The target is thioredoxin from the grass family, Poaceae.

Target sequence: MVVVGSADSFASILSKVQDEKLPAVFYYTAVWCGPCRAIAPFISKLSGQYPNIPVYKVDIDLEGFGSKLGGLKVYSVPTFHFYHKGQKTTEIVGADVKKLEAAMDSLNKYVFFI

Starting binder sequence: PSLAEIRRLYEEAARLFGADRLRRMLVEFFGDPAFEGVHSAEDFMRIAGRADQETLSDFRSMLRFMIRVLRDEQ

In silico complex, binder last:
């Protein structure tokens, strides 16, 4: 799992994912978020199970990041955006373990070409 | 963060979100049933007045996020 350290780093990563048509998961979180803390061990485990799909952990309280939330349509935490071929294909809002497993497995099947 | 800033943020979030919906979000995000009794700024400040600076910073960040979300939904 990759911790995104700044709003500028986030912008660069997102541009690369889109431009290079890469698979990715963006995990929007906050330190004050109880459900985020509860699901953190599961997300870490899930990221390790799918090493070919980077999971980018994004703290919404990063300096300068707040202005990006509207454009990303991130209105709650935790929120997960799944990218397939550089496009967002799935959004999961909340700490839904079963949906997260299914979305990651689906994305992983594409990456391995079956 | 000051207690005055925290109170102002609660009042703004409650105005935009509604006090009842804000209460449910506070319970969910902080995972603390003490927030079930928060129906007014005075109730919230009883909890905030006993909090350390790290906890007050978390309150500020969460309340600012909620205000931003609701302003973006306008």
């Amino acid at each position: 799992m990759v911790v995104v350290g700044s709003a500028d780093s986030f912008a660069s990563i997102l541009s690369k994912v889109q431009d290079e048509k890469l698979p990715a998961v963006f995990y929007y979180t906050a330190v004050w978020c109880g459900p985020c803390r509860a699901i953190a061990p599961f997300i870490s485990k899930l990221s390790g199970q799918y090493p070919n799909i980077p999971v980018y952990k994004v703290d919404i309280d990063l300096e300068g990041f707040g202005s990006k939330l509207g454009g990303l349509k991130v209105y709650s935490v935790p929120t997960f955006h799944f990218y397939h071929k550089g496009q967002k294909t799935t959004e999961i809002v909340g700490a839904d373990v079963k949906k997260l497993e299914a979305a990651m497995d689906s994305l992983n099947k594409y990456v391995f070409f079956i | 963060p000051s207690l005055a800033e925290i109170r102002r943020l609660y009042e703004e979030a409650a105005r935009l979100f509604g006090a009842d919906r804000l209460r449910r979000m506070l319970v969910e995000f902080f995972g603390d049933p003490a927030f079930e009794g928060v129906h007014s700024a005075e109730d919230f400040m009883r909890i905030a007045g006993r909090a350390d600076q790290e906890t007050l910073s978390d309150f500020r960040s969460m309340l600012r996020f909620m205000i931003r979300v609701l302003r973006d939904e306008q």

All structures and binding outcomes described here are computed predictions, not measurements.

The first mutant, with leucine in place of both Phe29 and Asp58 of the binder, seems to help predicted binding. In helix 2, Leu29 keeps the contact with target Trp32 and the backbone hydrogen bond to Gly34, but gives up Cys33 and Val77. In helix 5, Leu58 reaches target Val31 as well as Trp32, a nonpolar surface that plausibly suits it better than a charged aspartate. Binder Phe30 also gains a backbone hydrogen bond to target Gly34. This comparison cannot separate the edits, and both enter the working design.

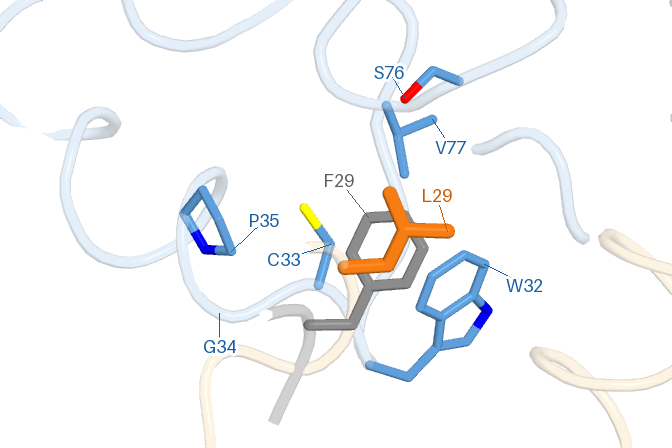
Leucine (orange) in place of binder Phe29 (gray), with target residues including Trp32, Cys33, Gly34 and Val77 in blue. Only one of the repeated predictions is pictured each time, with dashes for its possible hydrogen bonds; the discussion ignores those that don't recur across predictions.

With methionine in place of Glu28, the binder is predicted to hold the target more loosely. Either side chain only grazes target Pro35. Elsewhere, binder Glu73 gains a contact with target Tyr75, while binder Phe30 loses its hydrogen bond to target Gly34, which may explain the decline. Glu28 stays.

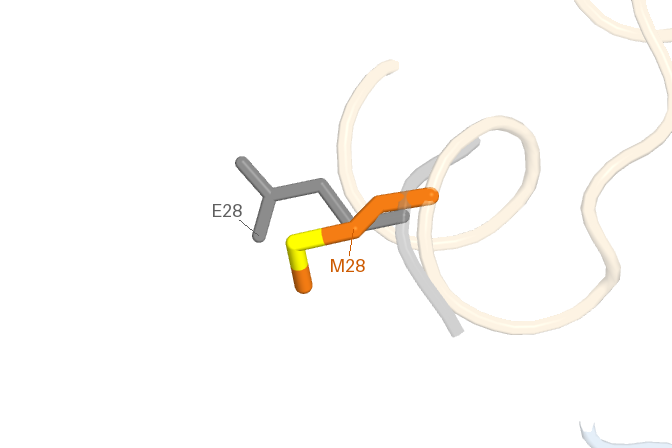
Methionine in place of binder Glu28, with no target residue near enough to be drawn.

Applied to the working design, glycine in place of Met62 strongly favors predicted binding. Methionine rests against target Trp32, whereas glycine hardly reaches it, so the contacts alone do not explain the gain. Removing the side chain may give the bulky indole ring room to settle against helix 5. Gly62 is carried forward.

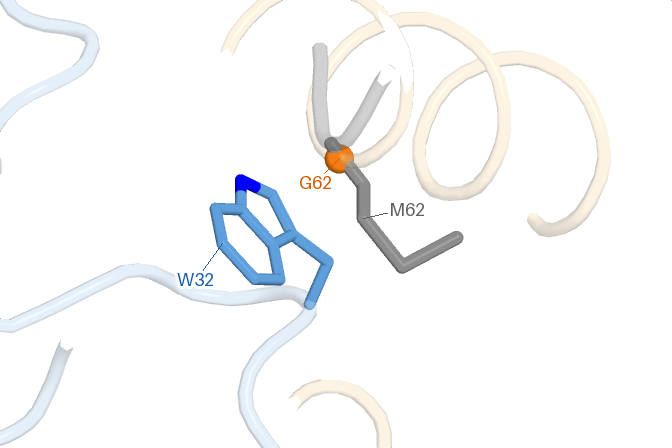
Glycine in place of binder Met62, beside target Trp32.

Isoleucine in place of binder Leu58 seems to hurt modelled binding badly. The contact with target Trp32 survives, but the one with Val31 is lost. Since the two side chains are equal in size and both nonpolar, shape is the likely cause: isoleucine branches closer to the backbone. Leu58 is retained.

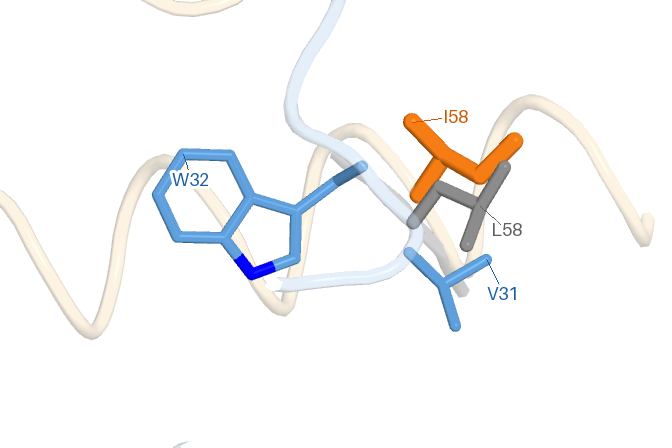
Isoleucine in place of binder Leu58, beside target Val31 and Trp32.

Once alanine is in place of Phe17, the binder is expected to bind much more tightly. Neither residue at this helix 1 position makes a lasting contact with the target. The effect may be indirect, perhaps through the way the binder's helices fit together. Ala17 joins the working design.

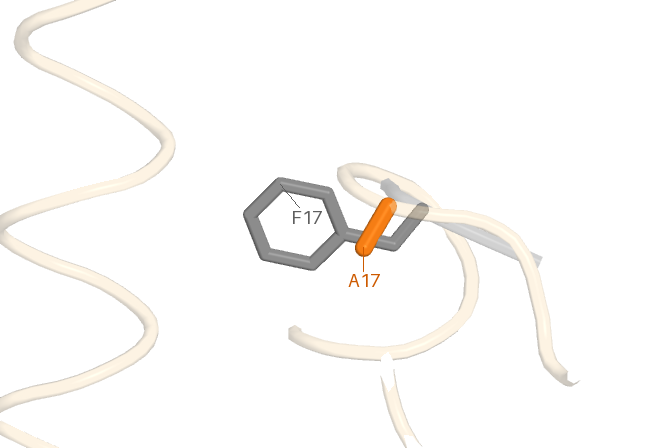
Alanine in place of binder Phe17, with no target residue close enough to show.

In the working design, proline in place of Asp72 is roughly neutral for predicted binding. Aspartate forms a hydrogen bond to target Tyr75, while proline has no persistent partner on the target. This suggests that the bond, near the binder's C-terminus, contributes little. The edit is not kept.

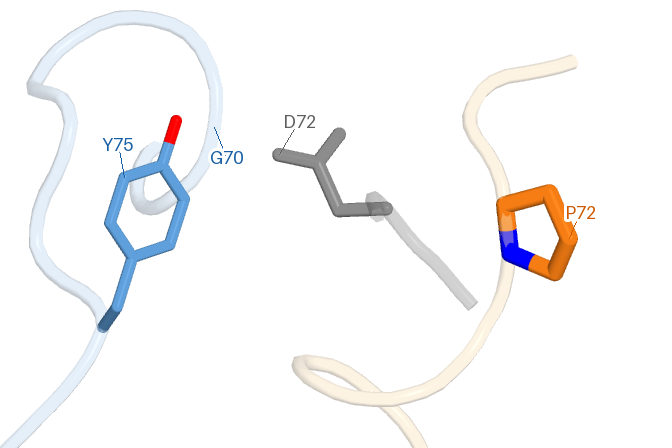
Proline in place of binder Asp72, with target Gly70 and Tyr75.

Tryptophan in place of binder Phe30, together with methionine in place of Arg68, appears to hurt computed binding severely. Trp30 preserves the contact with target Trp32 and the backbone bond to Gly34. Met68 still touches target Leu69 but loses arginine's contact with Gly66, including a hydrogen bond to its backbone that a methionine side chain cannot donate. Binder Asp72 gains packing against target Tyr75. Either the lost bond or the larger ring could be responsible, and both edits are dropped.

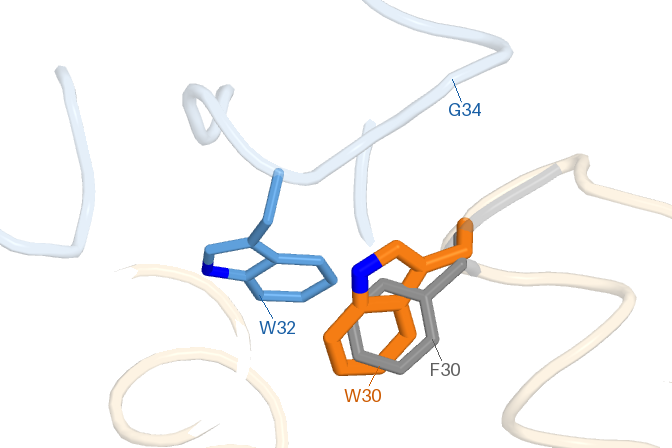
Tryptophan in place of binder Phe30, with target Trp32 and Gly34.

With lysine in place of Phe30 and glutamate in place of Arg68, the binder is predicted to bind far more loosely. The mutant cannot be placed reliably on the target, so its contacts are unknown. One edit puts a charge where a ring meets target Trp32, and the other reverses the charge beside Gly66 and Leu69. Their effects cannot be separated, and neither is kept.

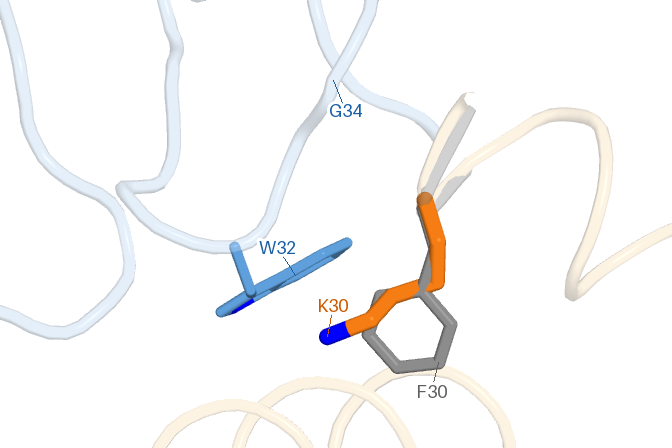
Lysine in place of binder Phe30, with target Trp32 and Gly34.

Introduced into the working design, glutamate in place of Phe65 strongly disfavors predicted binding. Phenylalanine lies among target Trp32, Ile60, Leu69, Tyr75 and Ser76, whereas the mutant has no dependable bound arrangement. Burying a carboxylate in this largely nonpolar patch is probably costly. Phe65 remains.

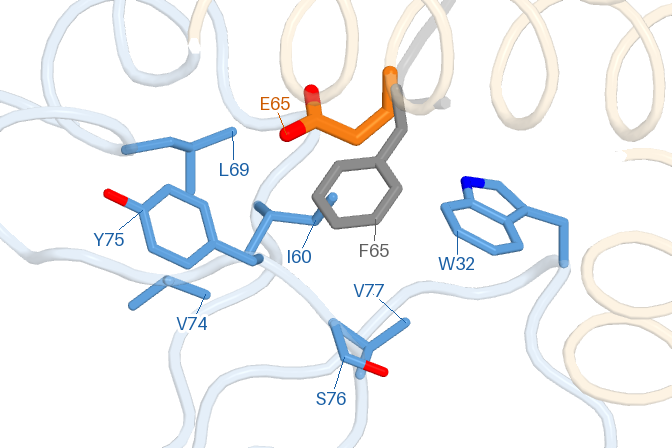
Glutamate in place of binder Phe65, laid onto the earlier design's pose, with target residues including Trp32, Ile60, Leu69 and Tyr75.

Isoleucine in place of binder Phe65 seems to do great harm to modelled binding. Again the binder's position on the target is uncertain. Nonpolar character alone is apparently insufficient, and the patch may need the reach and flat face of an aromatic ring. The edit is discarded.

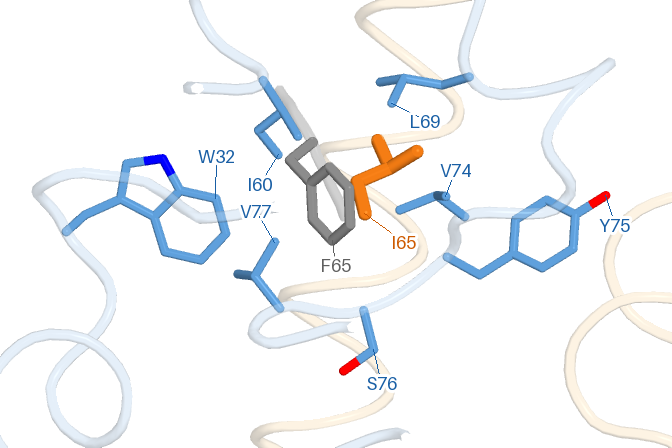
Isoleucine in place of binder Phe65, with target residues including Trp32, Ile60, Leu69 and Tyr75.

Once threonine is in place of Phe30, the binder is expected to bind more loosely. Thr30 keeps the backbone hydrogen bond to target Gly34 but loses the contact with Trp32, probably because it is too short to replace the ring. Binder Leu29 also loses its bond to target Gly34, while binder Asp72 gains packing against target Tyr75. Phe30 stays.

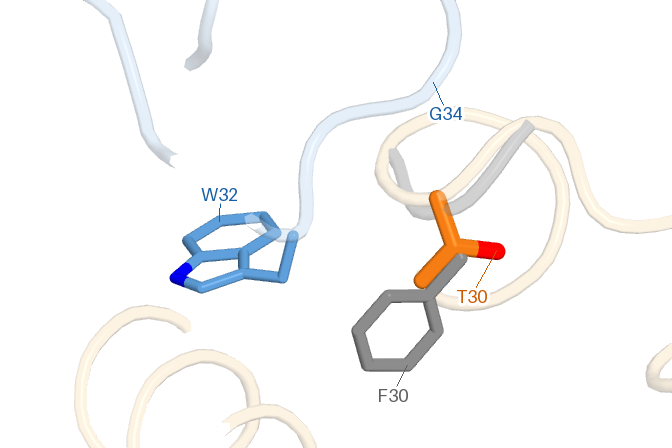
Threonine in place of binder Phe30, with target Trp32 and Gly34.

Applied to the working design, glutamate in place of Phe30 disfavors computed binding. As with threonine, the backbone bond to target Gly34 persists and the contact with Trp32 disappears. The shared loss suggests that nonpolar packing against Trp32 is what phenylalanine contributes. The working design is unchanged.

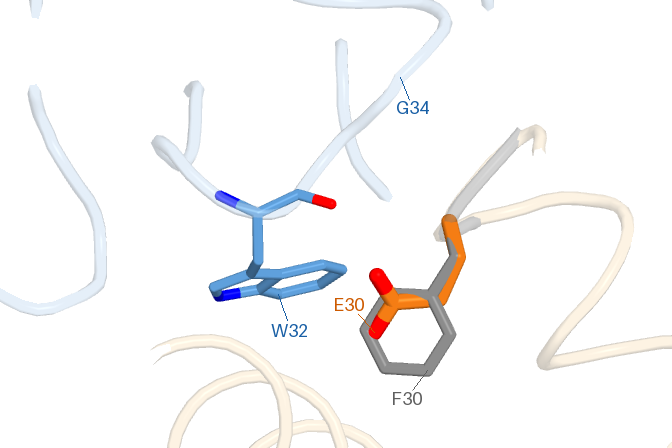
Glutamate in place of binder Phe30, with target Trp32 and Gly34.

Phenylalanine in place of binder Leu29, a return to the starting residue, seems to hurt predicted binding. In the present background, both residues touch target Ser76 and form the backbone bond to Gly34. Phenylalanine even adds a contact with target Trp32, so the contacts do not account for the result. This mutant does isolate a preference for Leu29, which is retained.

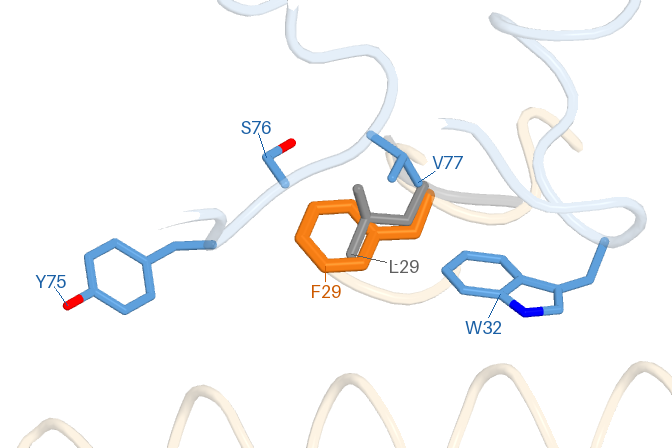
Phenylalanine in place of binder Leu29, with target Trp32, Tyr75, Ser76 and Val77.

With tyrosine in place of Leu58, the binder is predicted to bind about as before. Tyrosine, like leucine and unlike isoleucine, lies against both target Val31 and Trp32. Covering this pair therefore appears to matter more than whether the side chain is aromatic or aliphatic. Leu58 stays.

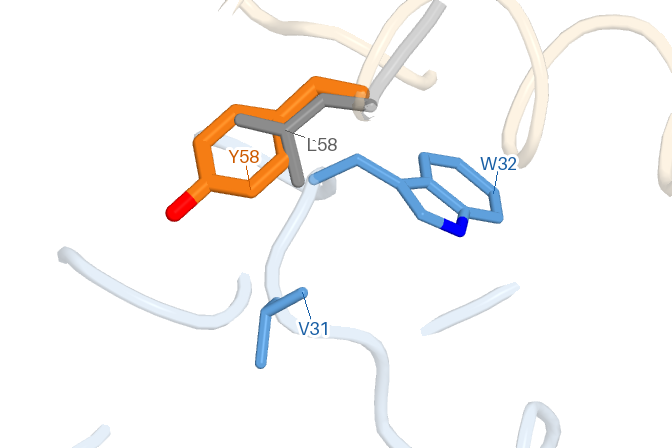
Tyrosine in place of binder Leu58, beside target Val31 and Trp32.

In the working design, isoleucine in place of Ser61 combined with methionine in place of Gly62 strongly disfavors modelled binding. Ser61 only brushes target Trp32 and Asp61, and Gly62 is similarly marginal against Trp32. The mutant yields no trustworthy complex. Restoring methionine reverses an edit that is highly favorable alone, making it a likely contributor, although isoleucine may add to the loss. Neither edit is kept.

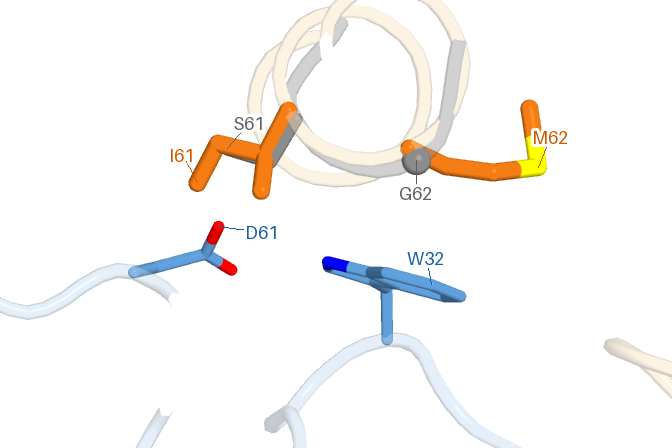
Isoleucine in place of binder Ser61 and methionine in place of Gly62, laid onto the earlier design's pose, with target Trp32 and Asp61.

Tyrosine in place of binder Ser61 seems to do little to predicted binding. The ring settles against target Trp32 and Asp61, which serine scarcely reaches. The position can evidently accommodate a large side chain, but the added contact brings no clear benefit, and Ser61 remains.

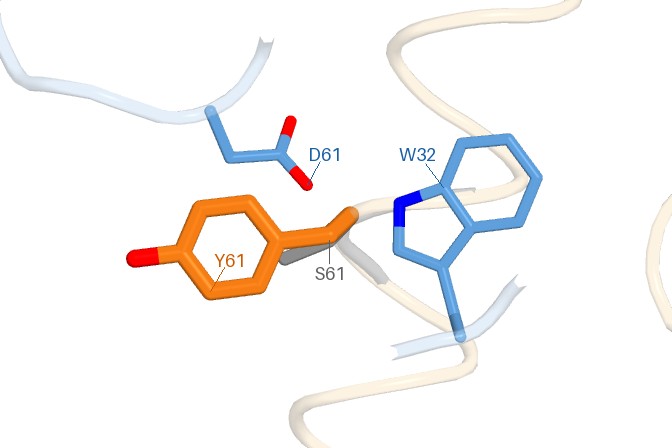
Tyrosine in place of binder Ser61, beside target Trp32 and Asp61.

The best design of the series has alanine in place of Phe17, leucine in place of both Phe29 and Asp58, and glycine in place of Met62. It ranks far above the starting binder in predicted binding, and its interface is modelled with confidence.

Final binder sequence: PSLAEIRRLYEEAARLAGADRLRRMLVELFGDPAFEGVHSAEDFMRIAGRADQETLSLFRSGLRFMIRVLRDEQ

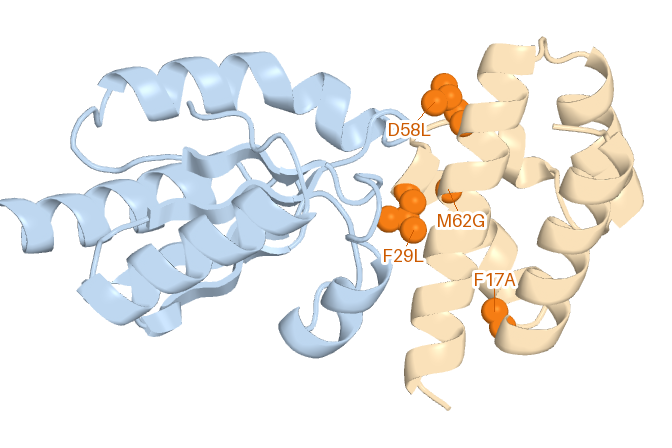
The whole final complex, with the target in pale blue, the binder in pale orange and the side chains that differ from the start as orange spheres.

The predictions favor a binder that surrounds target Trp32 with well-fitted nonpolar side chains. Binder position 65 favors phenylalanine, which also reaches target Ile60, Leu69, Tyr75 and Ser76. Position 58 favors leucine or tyrosine, spanning target Val31 and Trp32. Binder Leu29 and Phe30 are preferred where the backbone bonds to target Gly34. Binder Arg68, which bonds to target Gly66, seems worth keeping, although it is changed only alongside other edits. Binder Val69 and Asp72 meet target Tyr75, but the former is untested and the latter appears dispensable.

Small residues are favored at binder position 62 and, away from the interface, at position 17. The predictions argue against bulk at those sites, polar or charged residues at 30 and 65, isoleucine at 58 or 65, phenylalanine at 29 and methionine at 28. Added contact alone does not reliably improve predicted binding.